Q: A loop phenylalanine, next to a glycine, marks a largely hydrophobic site on a VOC family protein from Pseudomonadota. That protein is the target, and the binder is a nanobody.

Target sequence: MSKLDLATSGKPVTYVYVTDVDRGLAFYRDTLGLSVVEGSADPYGCFLDLPGGLLRLTKMGDHQPSPHPVLGFEVADIAGTVAGLRGRGVTMDMFEGFGQDADGVATMPDGMKLAFFKDADGNALTLSQPA

Starting nanobody: QVQLQESGGGLVQPGGSLRLSCAASGRTDSGDPMSWFRQAPGKEREFVATAFWFMGRIFYADSVQGRFTVSRDNAKNTVYLQMNSLKPEDTAVYYCAIIPMGPNTPSSTYWGQGTQVTVSS

Folding the sequences together gives this model.
């Protein structure tokens, strides 16, 4: 029985709304280092490559960010990634009493590590390092 | 404005059980992590458990792993801490907290008023 092509070759697309495409690109392309898909610009935004998928930045002038994370990256070295982000001007979210180190990394009892930050529009993003 | 109200604390003998409740009102952000912390007299507030609803993970401090369980009743907007096999070391004021992920409250945690749990023979 053939599997659906969605499950075998479908490329996920994550949609993120921004109020200004240039400001969004300053964050996702310039700060995070994601590549813009050549020729993908249209009147409402563009696409960027993600590991294993695509990110669509869409202009929405009255966008109100979701109250929960909209994009997460699982990384092998969260401390190194956070250091890189901070060196590029990203402020990591800090939560009182949560047990984050000075750089904003929390280590869970099972060894999983987490960090949180936002794009320029306040869209919530996460980093995770598996235990 | 978010308001958190803990209840269910009390006096219990070692080996006993209690269930704490944390009712949230004034919030519309059901995806935000909800946590339990505790503070014994003269000590710093310490992590007990956090439910990261958005990723389906619940993390427990080593000192309570296997004895405490977090759950949620979405219809009541209430989070519970089931505490079993209680020990005198569990004596503390227990606090419910919301760790905001959204744009409205970046980098700030909302705390309840706390509920006293006393484990004593």
């Amino acid at each position: 029985m053939s599997k659906l092509d969605l499950a075998t070759s479908g490329k996920p697309v994550t949609y993120v709304y921004v109020t200004d495409v240039d400001r969004g690109l300053a964050f996702y392309r310039d700060t995070l280092g994601l590549s813009v898909v050549e020729g993908s610009a249209d009147p409402y935004g563009c696409f960027l490559d993600l590991p294993g998928g695509l990110l669509r930045l869409t202009k929405m002038g009255d966008h109100q960010p979701s109250p929960h994370p909209v994009l997460g990256f699982e990384v092998a070295d969260i401390a190194g990634t956070v250091a890189g982000l901070r060196g590029r001007g990203v402020t990591m979210d800090m939560f009182e009493g949560f047990g984050q180190d000075a750089d904003g990394v929390a280590t869970m009892p099972d060894g999983m590590k987490l960090a949180f930050f936002k794009d320029a529009d306040g869209n919530a993003l996460t980093l995770s390092q598996p235990a | 404005q978010v308001q958190l109200q803990e209840s269910g604390g009390g006096l219990v003998q070692p080996g006993g059980s209690l269930r704490l409740s944390c009712a949230a009102s004034g919030r519309t952000d059901s995806g935000d992590p909800m946590s339990w912390f505790r503070q014994a007299p003269g000590k710093e507030r310490e992590f007990v458990a956090t439910a990261f609803w958005f990723m389906g993970r619940i993390f427990y401090a080593d000192s309570v792993q296997g004895r405490f369980t977090v759950s949620r009743d979405n219809a009541k907007n209430t989070v519970y801490l089931q505490m079993n096999s209680l020990k005198p070391e569990d004596t503390a004021v227990y606090y419910c907290a919301i760790i905001p992920m959204g744009p409205n409250t970046p980098s700030s945690t909302y705390w309840g008023q706390g509920t006293q749990v006393t484990v004593s023979s």

How do the two meet?

A: Every structure and outcome here is computed, not measured. Numbering is sequential along each chain, without an antibody scheme. The phenylalanine is target F98, which lies against binder T50, F52 and I99. The nanobody's CDR2 also covers target M108, M112, L114 and F116, while CDR3 reaches the loops around target P67 and E96. Each design mutates the parent, the best nanobody so far, and is compared with it.

Q: What do D29->S in CDR1 and G102->Y in CDR3 do? D29 rests on target P67, and G102 makes a backbone hydrogen bond with it.

A: The pair is predicted to be deleterious, so the parent stays. S29 hydrogen-bonds to target H68, and Y102 lies against P67 without the backbone bond. Glycine's flexibility may be what allows that bond.

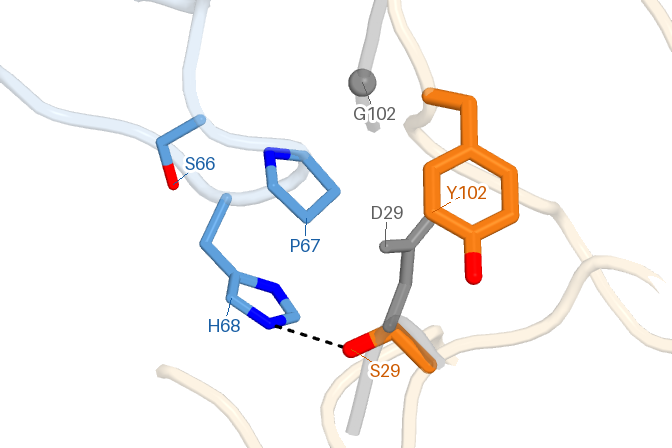
G102->Y and D29->S beside target S66, P67 and H68, with old side chains gray, new ones orange and target residues blue. The close-ups each come from a single predicted structure, whose polar contacts are dashed; the description keeps to bonds found in a majority of the models.

Q: And F52->I in CDR2 with P100->V in CDR3? F52 contacts target F98, L114 and F116, while P100 grazes target F95.

A: Predicted binding is improved, and this becomes the parent. I52 keeps only F98, and V100 has no lasting contact. Several nearby contacts also go, so the gain is hard to explain, though a smaller side chain or a freer CDR3 might ease the fit.

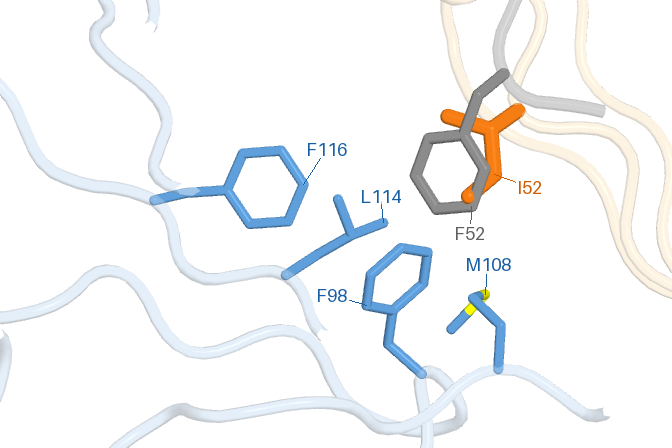
F52->I among target F98, M108, L114 and F116.

Q: F54 in CDR2 lies against target H68, P69 and F116, and S107 in CDR3 against target F95. What about F54->M with S107->Y?

A: The calculation strongly disfavors them and gives no reliable binding arrangement, so both are dropped. Flexible methionine may be a poor substitute for a flat ring, or tyrosine may crowd F95.

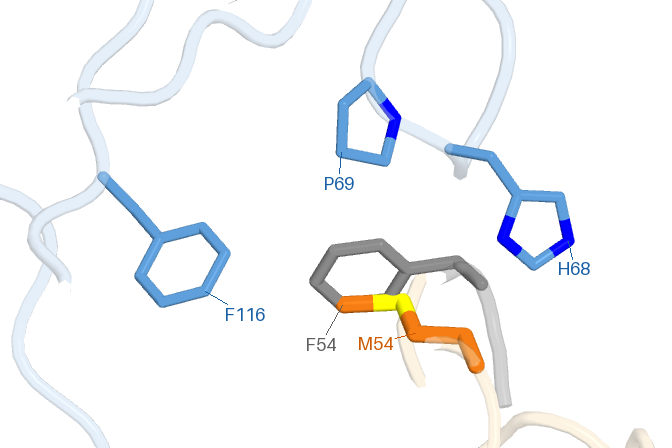
F54->M near target H68, P69 and F116.

Q: How about G31->A in CDR1 and F59->M in CDR2? G31 brushes target H68, and F59 spans target M108, P109, D110 and M112.

A: The modelled interaction gets weaker, and the parent stands. A31 still only brushes H68. M59 contacts target F98 and M108, and the binder shifts, with framework F47 moving from target P109 to G97. The ring at 59 probably helps seat this edge.

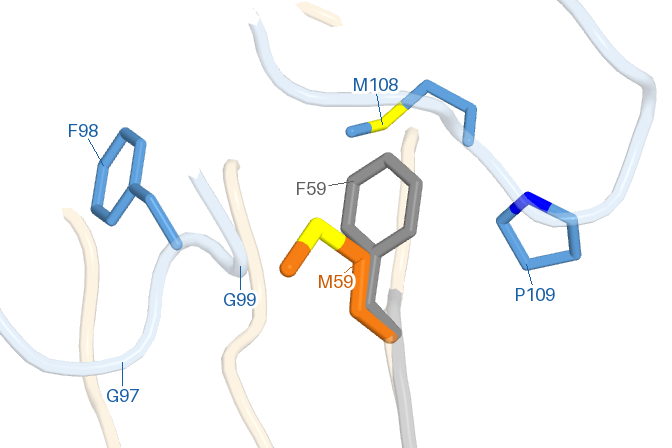
F59->M near target F98, M108 and P109, with the old binder overlaid on the new pose.

Q: D29 now rests on and hydrogen-bonds to target H68, and N104 in CDR3 skims target Q64. What comes of D29->L with N104->T?

A: These are expected to enhance affinity, and both are carried forward. L29 makes no persistent contact, but T104 forms a hydrogen bond, involving backbone, with target K118. Binder S35 bonds to the backbone of target G97, and F54 regains target T126. The interface may settle better, though neither mutation can be credited alone.

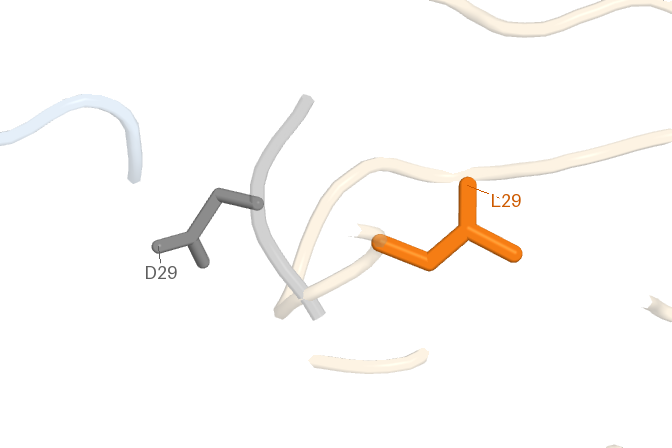
D29->L, with the old binder overlaid on the new pose and no target residue near enough to draw.

Q: What about F54->L with T109->A? F54 sits on target P69, F116 and T126. T109, in CDR3, lies against target E96 and hydrogen-bonds to its backbone.

A: Predicted binding is greatly reduced, with no trustworthy pose, and the parent is kept. Leucine lacks the aromatic face and alanine the hydroxyl, so separate anchors may fail together.

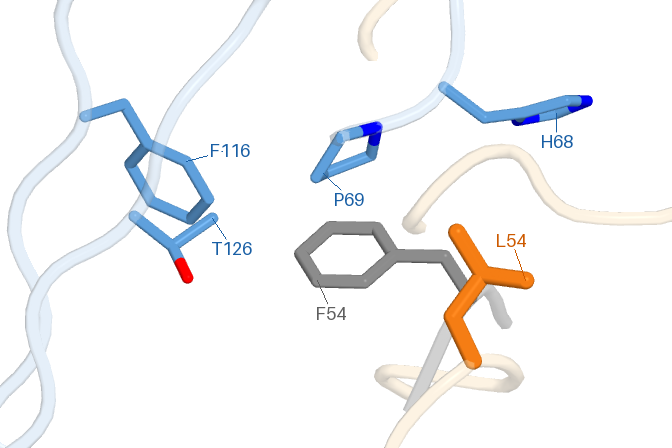
F54->L near target H68, P69, F116 and T126.

Q: D32 in CDR1 has no stable target contact, and T104 has its bond to target K118. How do D32->Y and T104->P fare?

A: They are predicted to be strongly deleterious and are discarded. Y32 reaches target P67 and H68, but P104 holds no contact, and binder G102 also loses a bond to K118. Proline may distort CDR3, or tyrosine may disturb the neighboring loop.

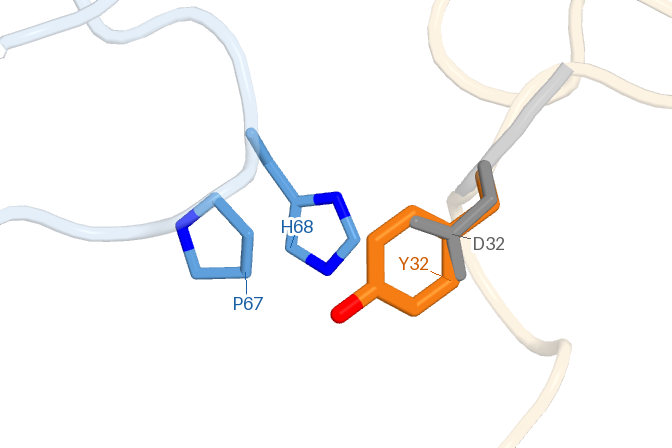
D32->Y beside target P67 and H68.

Q: And S35->P at the end of CDR1 with T50->D in CDR2? S35 bonds to the backbone of target G97, and T50 lightly touches target F98 and M108.

A: The modelled interaction gets much weaker, so neither stays. P35 merely grazes G97, and D50 grazes F98. Proline cannot donate the hydrogen bond, and a charge is probably costly in such nonpolar surroundings.

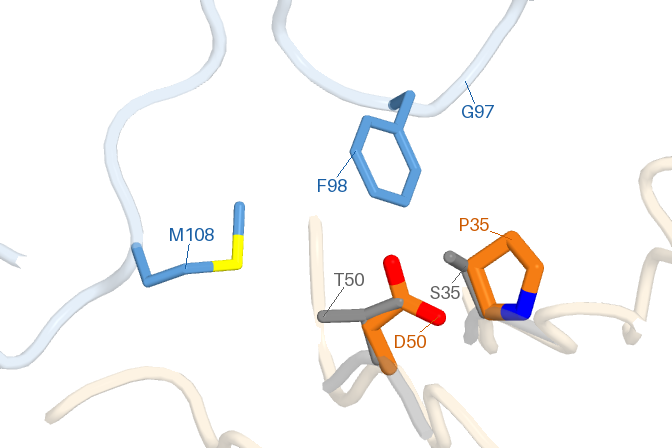
T50->D and S35->P near target G97, F98 and M108.

Q: In CDR3, G102 has a backbone hydrogen bond with target K118, and P106 skims target D93 and M94. What do G102->L and P106->S do?

A: The calculation disfavors them, leaving the parent in place. L102 only brushes K118, S106 makes no regular contact, and binder T104 loses its K118 bond. As with tyrosine earlier, a side chain at 102 may hinder the turn that glycine allows.

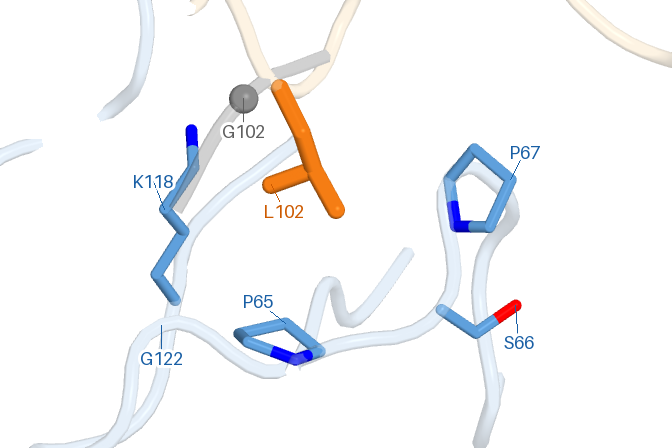
G102->L near target P65, P67, K118 and G122.

Q: What if G31->A comes with F54->Y? G31 still grazes target H68, and F54 covers target P69, F116 and T126.

A: This is expected to reduce affinity sharply and is not kept. A31 now rests on H68 and Y54 has the same partners as F54, yet the binder loses hydrogen bonds to target G97 and D93. The added hydroxyl may not fit, though the local contacts show no clear cause.

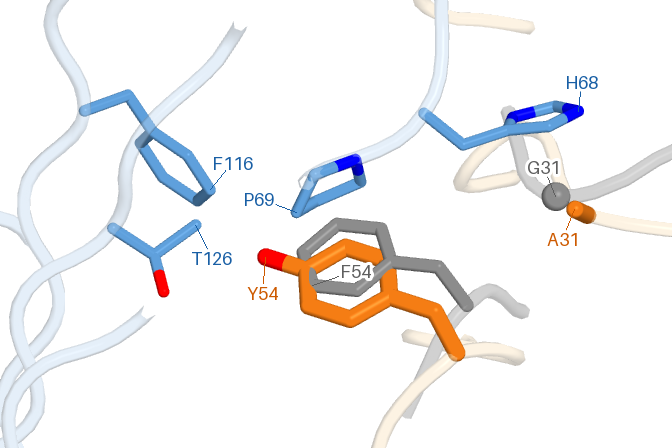
F54->Y and G31->A near target H68, P69, F116 and T126.

Q: How about D32->Y with I52->L? D32 makes no lasting contact, and I52 lies against target F98.

A: Predicted binding is much reduced, and the parent remains. Y32 meets target P67 and L52 keeps F98, but hydrogen bonds to the backbone of target E96 and G97 disappear. Both designs with Y32 fare badly, which casts suspicion on it without clearing leucine.

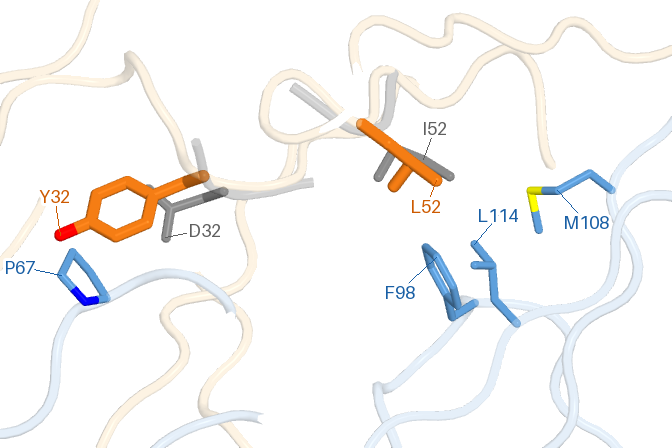
I52->L and D32->Y near target P67, F98, M108 and L114.

Q: In CDR3, I99 contacts target F95, and S108 has no regular partner. What follows from I99->H and S108->G?

A: The calculation favors the pair, making it the new parent. H99 lies against both F95 and F98 of the target, and G108 lightly touches target M94 and F95. Binder I52 gains target M108 and L114, and M101 bonds to target K118, though other hydrogen bonds go. A flat ring plausibly suits the phenylalanines, and glycine may give the loop room.

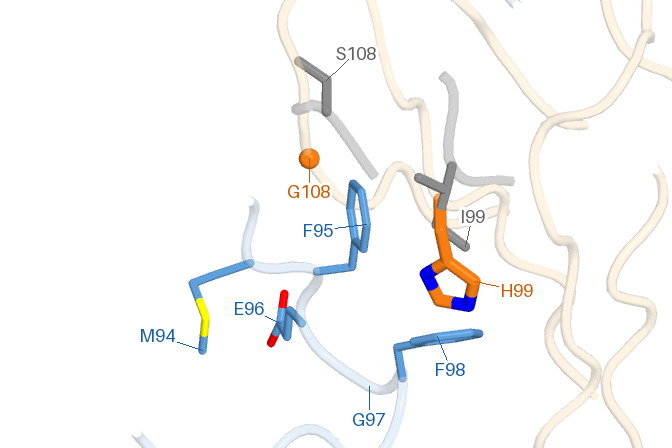
I99->H and S108->G along target M94 to F98.

Q: With H99 on target F95 and F98, and G108 skimming target M94 and F95, what do H99->S and G108->I do?

A: The modelled interaction becomes far weaker, so H99 and G108 stay. S99 keeps only F95, I108 finds no stable partner, and binder I52 loses target M108. Serine is probably too short to reach F98, and isoleucine may restrict the loop.

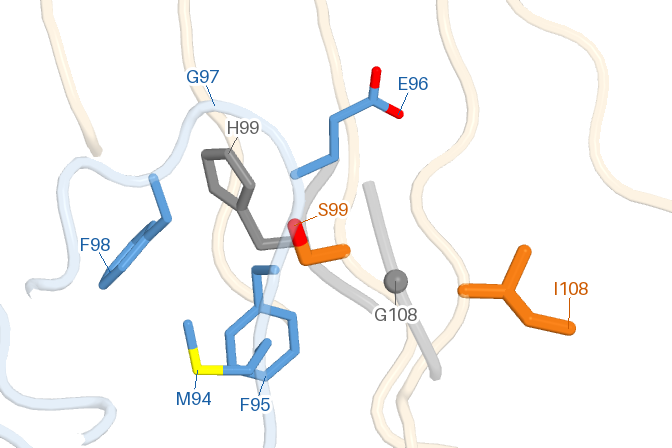
H99->S and G108->I along target M94 to F98.

Q: And F54->W with T109->N? F54 is on target P69, F116 and T126, and T109 bonds to the backbone of target E96.

A: They are predicted to be highly deleterious and are set aside. W54 keeps the same partners, but N109 only brushes target F95 and E96. Other CDR2 residues lose target L114 and M112. The larger ring may lift CDR2, and asparagine does not reproduce threonine's bond.

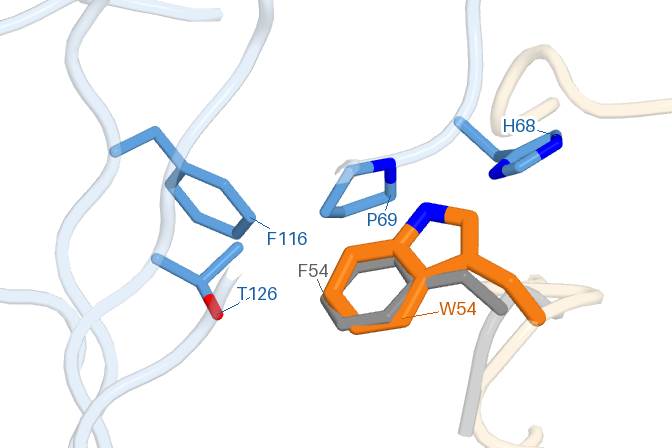
F54->W near target H68, P69, F116 and T126.

Q: What about G108->V and T109->H, where G108 grazes target M94 and F95, and T109 holds target E96?

A: A large drop in affinity is expected, and the parent is retained. V108 has no persistent contact, and H109 skims E96 without the hydrogen bond. Binder I52 also loses target M108 and L114. This stretch of CDR3 seems to need small residues.

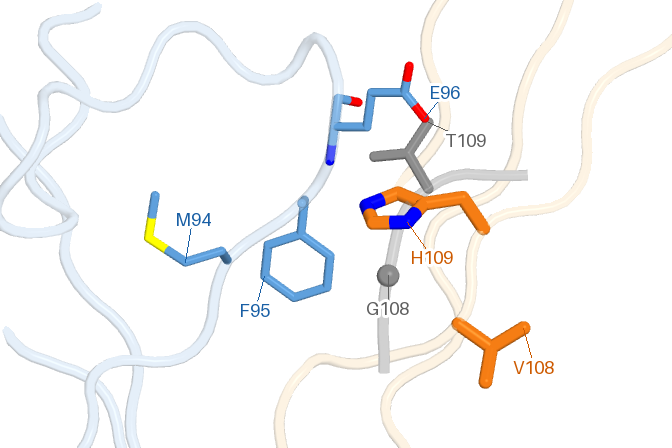
T109->H and G108->V beside target M94, F95 and E96.

Q: R57 in CDR2 forms a salt bridge with target D110, and S107 hydrogen-bonds to target K118. How do R57->K and S107->R fare?

A: Predicted binding is reduced, so both are dropped. K57 rests on target M112 without the salt bridge. R107 contacts target F95 and pairs with target D93, but brings positive charge close to K118, which loses its bond to binder M101. Repulsion and the lost bridge may outweigh the new one.

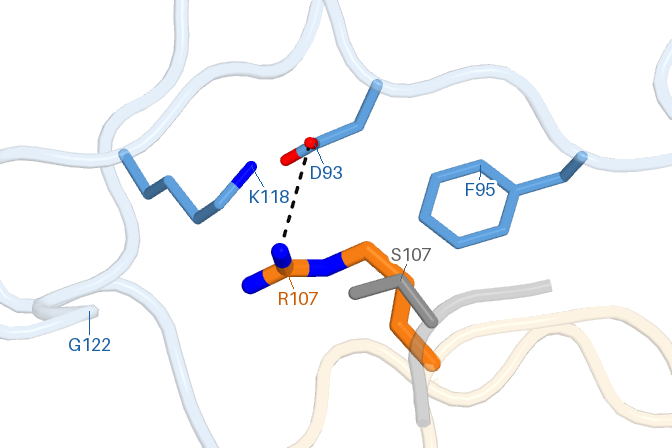
S107->R among target D93, F95, K118 and G122.

Q: And D32->E with F59->L? D32 brushes target P67, and F59 spans target M108, P109, D110 and M112.

A: The calculation disfavors this design, and the parent holds. E32 rests on P67. L59 contacts target F98, M108 and P109 but not D110 or M112. The framework shifts much as it does with methionine, again suggesting that the ring sets the binder's position.

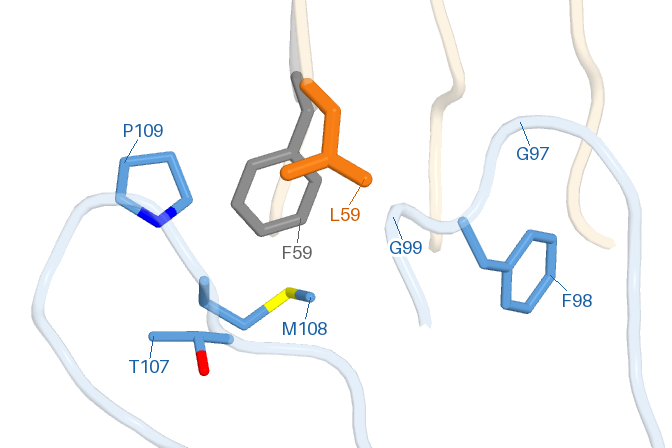
F59->L near target F98, M108 and P109, with the old binder overlaid on the new pose.

Q: S30 in CDR1 grazes target P67, and F54 covers target P69, F116 and T126. What do S30->N and F54->N do?

A: The modelled interaction gets much weaker, and neither is kept. N30 gains a backbone hydrogen bond with target H68, but N54 retains only a light touch on P69. A small polar side chain probably leaves this hydrophobic patch poorly covered.

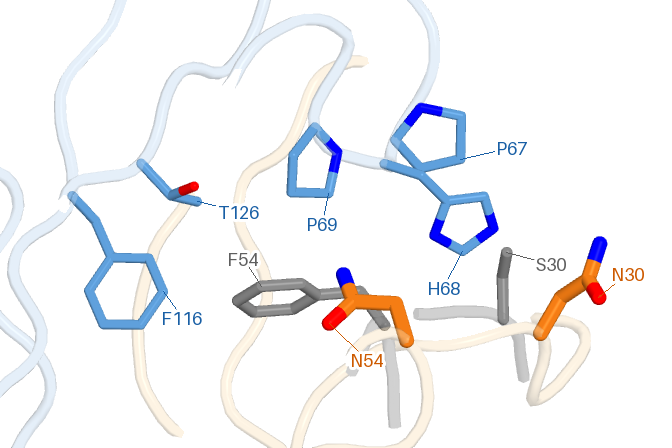
F54->N and S30->N near target P67, H68, P69, F116 and T126.

Q: Which design is best overall?

A: The one carrying D29->L, F52->I, I99->H, P100->V, N104->T and S108->G. Its predicted binding is greatly improved over the start, and its interface is modelled with confidence.

Final nanobody: QVQLQESGGGLVQPGGSLRLSCAASGRTLSGDPMSWFRQAPGKEREFVATAIWFMGRIFYADSVQGRFTVSRDNAKNTVYLQMNSLKPEDTAVYYCAIHVMGPTTPSGTYWGQGTQVTVSS

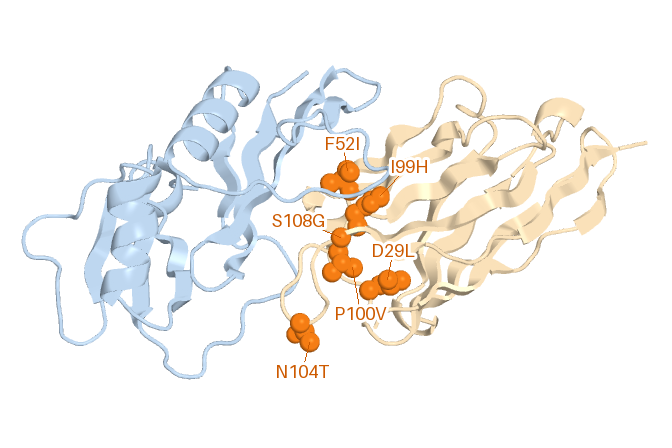
The final complex, with the target pale blue, the binder pale orange and side chains that differ from the start as orange spheres.

Q: What does this target want from a binder?

A: The predictions favor a closely fitted hydrophobic center with polar contacts at its rim, though paired mutations make each position's role an inference. Binder F54 covers target P69, F116 and T126, and every design replacing it fares far worse, even with another aromatic. Binder F59 spans target M108 to M112, helped by M55 on target M112 and L114. Around target F98, the favored residues are a compact isoleucine at 52 and a histidine at 99 that also reaches target F95.

At the rim, the calculations favor binder R57 paired with target D110, T109 bonded to the backbone of target E96, and M101 and S107 bonded to target K118. Glycine suits binder positions 102 and 108. They disfavor designs with bulk at those glycines, tyrosine at 32, proline at 35 or 104, an acid beside target F98, or positive charge beside target K118.